# Mutating a minibinder against a Legionellales DUF2845 protein

The binder covers a largely hydrophobic surface of a DUF2845 domain-containing protein from Legionellales, made of strand side chains, short helices and loops. Every structure and binding outcome here is computed, not measured.

Target: MKSTFLLLLGISFPLVSLADQSVYCPQNHGYINVGMTANQVIAACGQPLSKRTGGQSVTQRIPVKQLIYTNLNTGSVYPTLNPIFNQWSLPSGSTGISLEVDIVNQKVSSVRINGSSTNAMSLCGGTNIQIGDDENSVYSACGNPAMVNNTYINQPIPASANPEVWVYQVDQYQQPMSLTFVNGTLQSIQ

Starting binder: SAHPNLSQQDAETINFSFQFMLKKNEGNPELQKAVIDAFEEVKDTGDKEKFYEQMKEIAKKAQ

Computed backbone of the complex, before any changes:
Amino acid sequence: MKSTFLLLLGISFPLVSLADQSVYCPQNHGYINVGMTANQVIAACGQPLSKRTGGQSVTQRIPVKQLIYTNLNTGSVYPTLNPIFNQWSLPSGSTGISLEVDIVNQKVSSVRINGSSTNAMSLCGGTNIQIGDDENSVYSACGNPAMVNNTYINQPIPASANPEVWVYQVDQYQQPMSLTFVNGTLQSIQ
Amino acid sequence: SAHPNLSQQDAETINFSFQFMLKKNEGNPELQKAVIDAFEEVKDTGDKEKFYEQMKEIAKKAQ
């Protein structure tokens, strides 16, 4: 008799509590969740009071990591170069020129020089930084940032994603419930 | 004064790259001189593409 003993490795995943994201609709006594289709929401909540479709006024709040690189005026290190810096209206002192690289979902989403968007090549000495690059590529090209700011930005949802905002009236409270759809799928409930 | 073919953003971008390359090549006066010479040239010519190619060449020599 051959006995094979299989060791089962216990995988301790936390309980997925998707049901905790449910929102009650008094109008039709249904429940809605992020990820539902528009038809599923109508079945659960009925028709909205209003719909706003299209346009770039629809936004979402997304987390962003901002990598900030400052070039301090190097004139104090290279005193014979102060005339060069001044001749170009280059900044002097500690404020320098600021490169800001915004990272969303671990990828470069924007590159700015002194607040203005740029596609300039070789910003960090021969290595291009482009939208879509991995965050690690920015560190490899530019080194460690002077400051890292973790915050949120409101970004418009592009018209190609067919954004819609549906408003439901809540009679007792009077503060309406707003549902944001992207490509026909419920993305947020406010 | 910056060359008239360079926008304000061009001047700021070139300046960022110039100062970055000076700092990256701290301790190497030959490469720092090459960075400075390239910056003086682009100020006179307005040829930003040549300036960035010169920065790429200097970066290769640094490693």

The binder's first helix lies across the target's strands, its second meets target Leu81 to Trp88, and its third reaches target Ser122 and Gly126. Each design mutates the incumbent, the best binder so far.

## Design 1: Phe16→Val, Phe20→Val, Gln32→Val

Binder Phe16 sits among target Tyr69, Asn71, Ile97, Leu99, Ile113 and Leu123. Binder Phe20 covers target Cys124, Gly125 and Cys142, while binder Gln32 hydrogen-bonds to target Tyr78.

Against the incumbent, predicted binding is judged worse, and the starting binder stays. No reliable pose emerges. Valine probably underfills the space left by the rings, though no single mutation can be blamed.

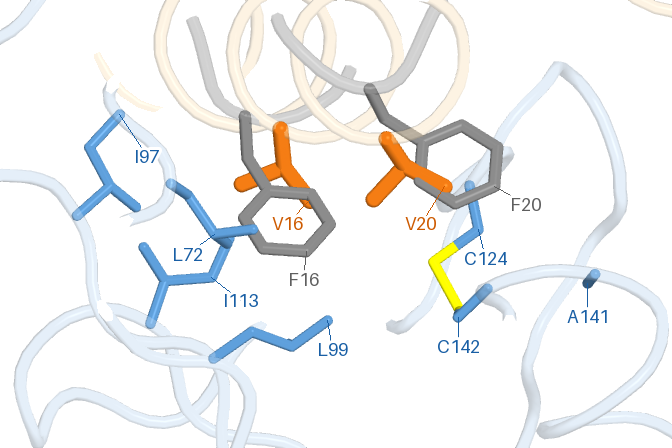
Phe16→Val and Phe20→Val near target Ile97, Leu99 and Cys142, with old side chains gray, new ones orange and target residues blue. These views use one predicted model apiece and draw its polar contacts as dashes; the discussion ignores those that don't recur across predictions.

## Design 2: Asn15→Trp, Phe16→Gly

In the first helix, binder Asn15 touches target Leu90 and Ile97, beside Phe16 in its hydrophobic pocket.

The pair is predicted to reduce affinity and is dropped. The binder's placement becomes uncertain. Glycine would empty the pocket and loosen the helix, and tryptophan may crowd its neighbours.

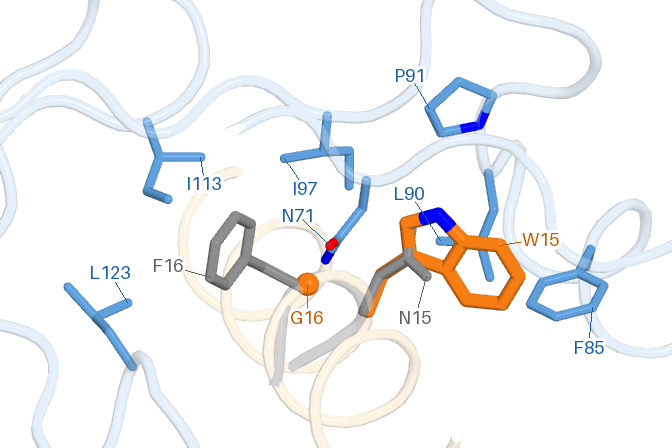
Asn15→Trp and Phe16→Gly laid onto the earlier pose, near target Leu90, Ile97 and Ile113.

## Design 3: Glu12→Ala, Asn15→Arg, Phe39→Met

Binder Glu12 and Asn15 both touch target Ile97. In the second helix, binder Phe39 rests against target Ile84 and Trp88.

The modelled hold is neither tighter nor looser, so the incumbent stands. In a shifted pose, Ala12 keeps target Ile97, Arg15 keeps Leu90 and Met39 keeps Ile84. These positions seem tolerant, although opposing effects could cancel.

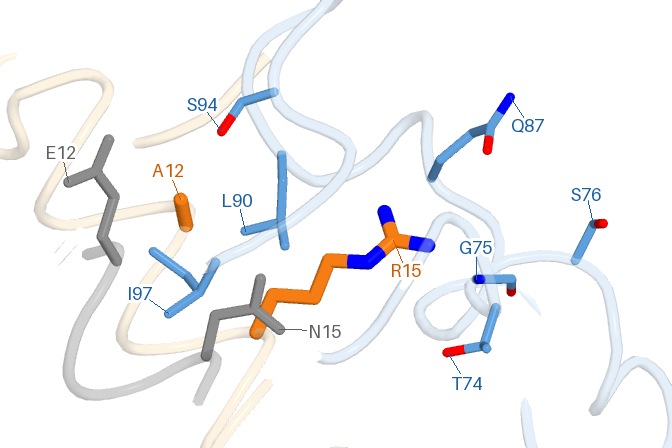
Asn15→Arg and Glu12→Ala near target Leu90, Ser94 and Ile97.

## Design 4: Phe16→Lys, Gln19→Asn

Binder Phe16 occupies the pocket around target Leu99. One turn along, binder Gln19 meets target Asn71 and Phe85.

The predicted hold is weaker, and the variant is set aside. It finds no dependable pose. Burying lysine's charge among hydrocarbons is a plausible cost, and the shorter asparagine may contribute.

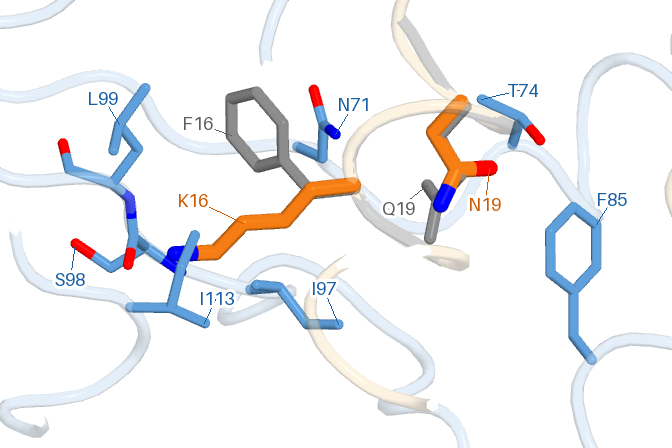
Phe16→Lys and Gln19→Asn laid onto the earlier pose, near target Asn71, Phe85 and Leu99.

## Design 5: Ile36→Met, Glu40→Lys

In the second helix, binder Ile36 touches target Leu81, and binder Glu40 touches target Ile84.

Computed affinity holds steady, and neither mutation is kept. Met36 still meets target Leu81, while Lys40 makes no lasting contact. Position 40 probably contributes little.

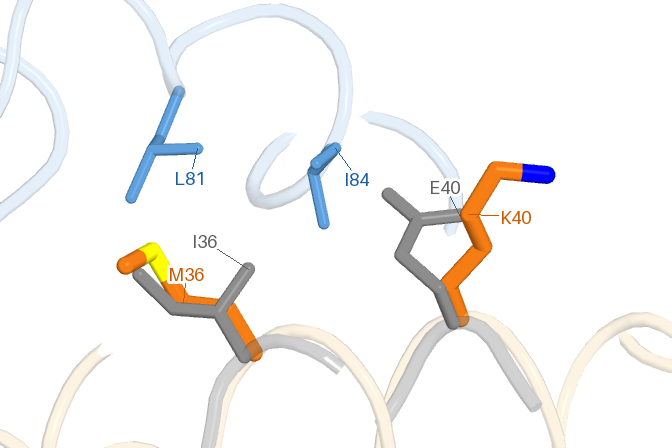
Ile36→Met and Glu40→Lys beside target Leu81 and Ile84.

## Design 6: Phe20→Met

Binder Phe20 lies over target Cys124, Gly125 and Cys142.

Predicted binding rises, and this becomes the incumbent. Met20 reaches target Tyr69 as the pose shifts. Binder Glu12 gains a hydrogen bond to target Ser94, and binder Ser17 one to the backbone of target Leu123. A long, flexible side chain may let the helix settle better than a rigid ring does.

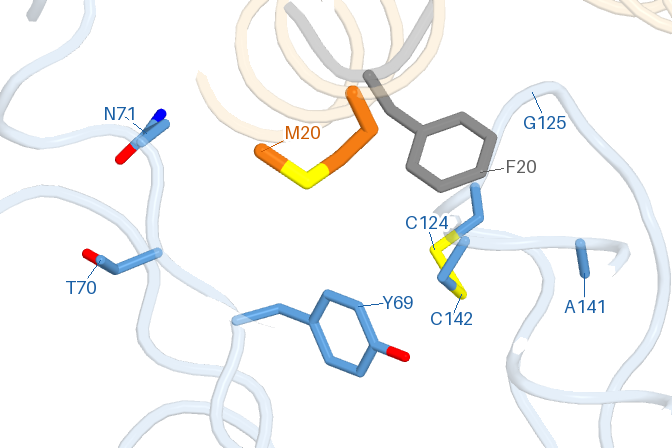
Phe20→Met near target Tyr69, Cys124 and Cys142.

## Design 7: Ala2→Ile, Phe16→His

Binder Ala2, in the opening loop, touches target Trp88. Binder Phe16 remains in its pocket, now also meeting target Thr70.

Predicted binding is judged far worse, and the incumbent stays. No pose can be trusted. Histidine's smaller, polar ring probably suits the pocket poorly, though Ile2 is not tested separately.

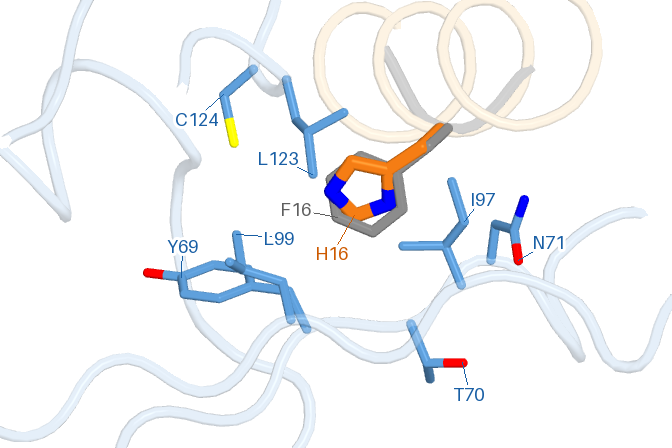
Phe16→His laid onto the earlier pose, near target Tyr69, Ile97 and Leu99.

## Design 8: Ala11→Val, Lys24→Pro, Lys43→Arg

Binder Ala11 grazes target Trp88 and Pro91. Binder Lys24 hydrogen-bonds to the backbone of target Ser140 and Ala141. Binder Lys43 contacts target Trp88 and hydrogen-bonds to Gln87.

The combination lowers computed affinity and is not kept. Val11 meets target Trp88 and Arg43 preserves the lysine's contacts, but Pro24 only brushes target Gly143. Proline is the likeliest culprit, since it loses the hydrogen bonds and tends to disrupt helices.

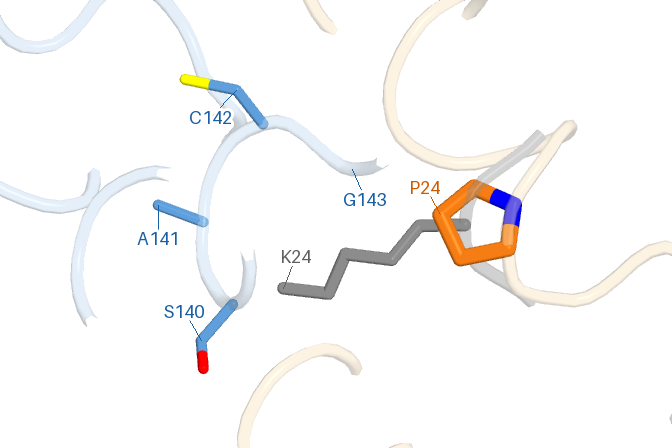
Lys24→Pro beside target Ser140, Ala141 and Gly143.

## Design 9: Gln9→His, Gln19→Tyr

Binder Gln9 has no persistent contact in the incumbent. Binder Gln19 touches target Phe85 and hydrogen-bonds to the backbone of Asn71.

The modelled hold tightens, and both mutations carry forward. The pose shifts, with His9 lying against target Ile113 and Ser116 and hydrogen-bonding to the Ser117 backbone. Tyr19 meets target Asn71 and Thr74. Rings with polar groups may suit these partly polar sites, but their contributions cannot be separated.

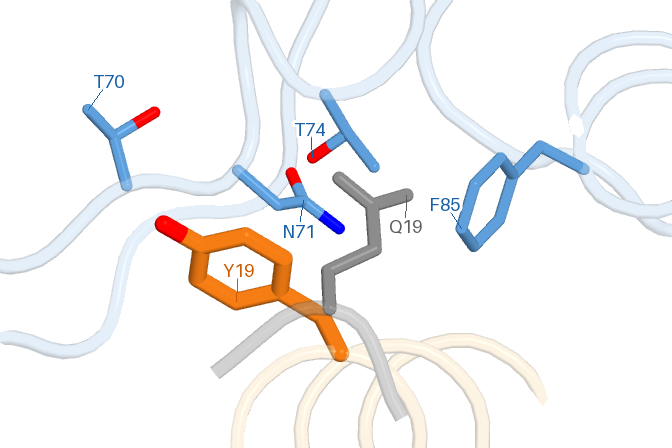
Gln19→Tyr near target Asn71, Thr74 and Phe85.

## Design 10: Glu12→Ile, Lys56→Glu

Binder Glu12 touches target Ile97 and Asn114. In the third helix, binder Lys56 skims target Met121, Ser122 and Gly126.

The predicted hold is much weaker, so the incumbent remains. Ile12 retains only target Ile97, and Glu56 rests on target Gly126. Binder His9 loses target Ser116 and its hydrogen bond to Ser117, which may account for part of the decline.

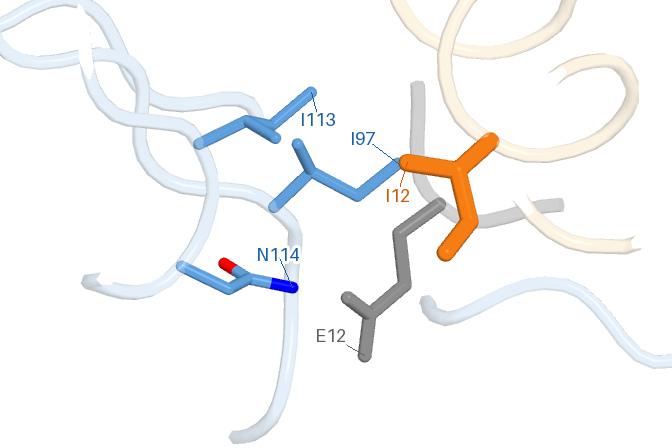
Glu12→Ile near target Ile97, Ile113 and Asn114.

## Design 11: Glu12→Leu, Lys56→Glu

The starting contacts are the same: binder Glu12 on target Ile97 and Asn114, and binder Lys56 lightly against the loop around target Ser122.

Computed affinity falls sharply, and the pair is dropped. Leu12 meets target Leu90 and Ile97, Glu56 hardly reaches the target, and binder His9 loses the same partners. Because Ala12 was tolerated in an earlier background, hydrophobic bulk at 12 or the shared charge reversal at 56 seems likelier to matter than losing glutamate itself.

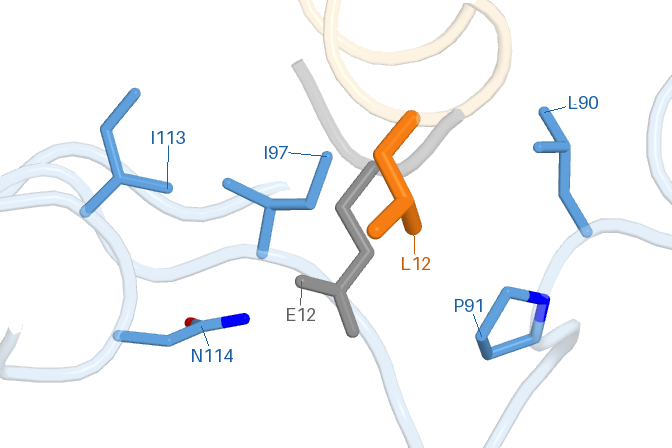
Glu12→Leu near target Leu90, Ile97 and Asn114.

## Design 12: Asn15→Met, Tyr52→His

Binder Asn15 hydrogen-bonds to target Asn71 and touches Leu90 and Ile97. Binder Tyr52 lies against target Ala120 and Ser122, with a backbone hydrogen bond to the latter.

Predicted binding rises, making this the incumbent. Met15 spans target Ile84, Phe85, Leu90 and Ile97, a greasy patch that plausibly favors methionine over an amide. His52 adds target Met121 and hydrogen-bonds to Ser122. Either mutation could drive the gain.

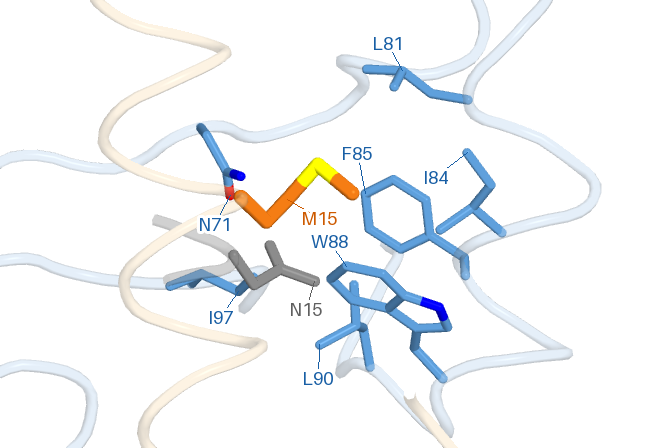
Asn15→Met among target Ile84, Phe85, Leu90 and Ile97.

## Design 13: Tyr19→Trp, Ala59→Asp

Binder Tyr19 contacts target Asn71, Thr74 and Tyr78. Binder Ala59, in the third helix, touches target Gly126.

Predicted binding is judged worse, and the incumbent stands. Trp19 trades target Tyr78 for Thr70, Asp59 moves to target Gly125, and binder His52 and Glu53 lose contacts with the neighbouring target loop. The larger ring or the charge near target backbone may be unfavorable.

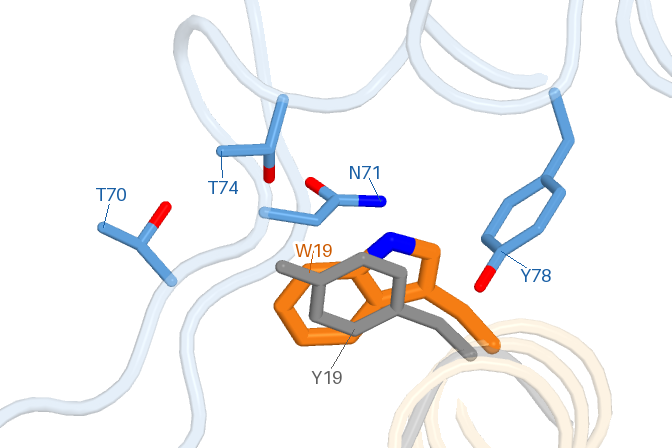
Tyr19→Trp near target Thr70, Asn71, Thr74 and Tyr78.

## Design 14: Phe39→Met

Binder Phe39 rests against target Ile84 and Trp88.

The mutation is predicted to be affinity-neutral and is not adopted. Met39 keeps both partners, suggesting that this site needs hydrophobic contact but not necessarily a ring.

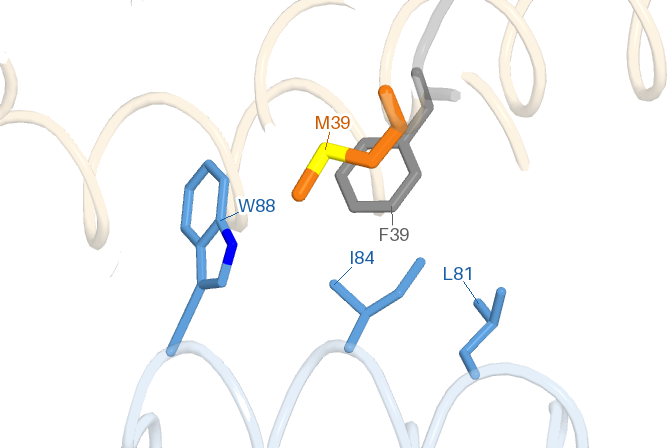
Phe39→Met near target Leu81, Ile84 and Trp88.

## Design 15: Ala11→Glu, Phe39→Met, Met55→Asn

Binder Ala11 and Phe39 both touch target Trp88, with Phe39 also on Ile84. Binder Met55 lies against target Ser122.

The modelled hold tightens, and all three mutations are kept. Glu11 extends along target Trp88 to Leu90, Met39 retains only Trp88, and Asn55 hydrogen-bonds to target Ser122. Since Phe39→Met alone is neutral, the gain probably involves Glu11's longer reach, Asn55's polar pairing, or both.

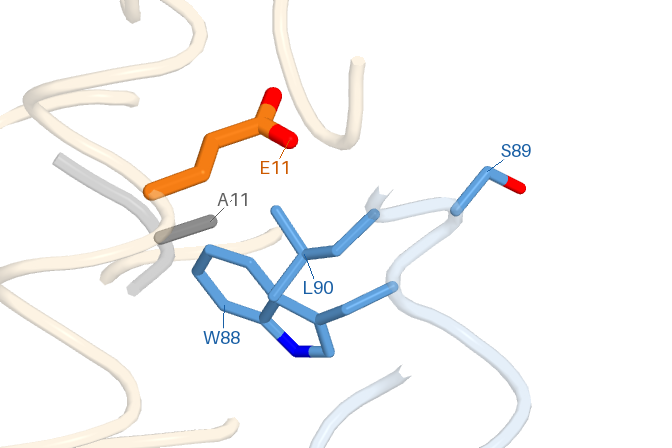
Ala11→Glu beside target Trp88, Ser89 and Leu90.

## The resulting binder

Design 15 is the best overall, with a confidently modelled interface and predicted binding far better than the start. It carries Gln9→His, Ala11→Glu, Asn15→Met, Gln19→Tyr, Phe20→Met, Phe39→Met, Tyr52→His and Met55→Asn.

Final binder: SAHPNLSQHDEETIMFSFYMMLKKNEGNPELQKAVIDAMEEVKDTGDKEKFHEQNKEIAKKAQ

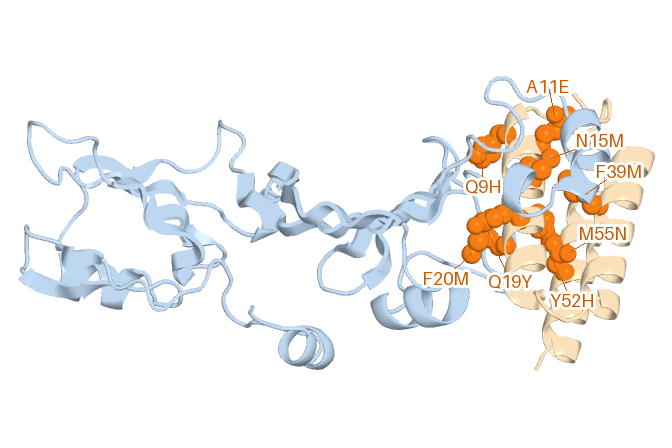
The final complex, with the target pale blue, the binder pale orange and side chains that differ from the start as orange spheres.

## What the target wants

The predictions favor a hydrophobic core on the binder's first helix. Phe16 fills the pocket of target Tyr69, Ile97, Leu99 and Ile113. Flexible Met15 covers target Phe85 and Leu90, and Met20 finishes against target Cys124 and Cys142. Target Trp88 gathers binder Leu6, Glu11, Ile14 and Lys43, along with position 39, where phenylalanine and methionine both serve.

At the edges, they favor side chains with polar groups: binder His9 by target Ser117, Tyr19 by target Asn71 and Thr74, and His52 and Asn55 at target Ser122.

They disfavor small, polar or charged replacements for binder Phe16, every one of which accompanies the loss of a reliable pose. Proline at 24, isoleucine or leucine at 12 with glutamate at 56, and tryptophan at 19 with aspartate at 59 also look best avoided. All these warnings come from combined mutations, so individual blame remains an inference.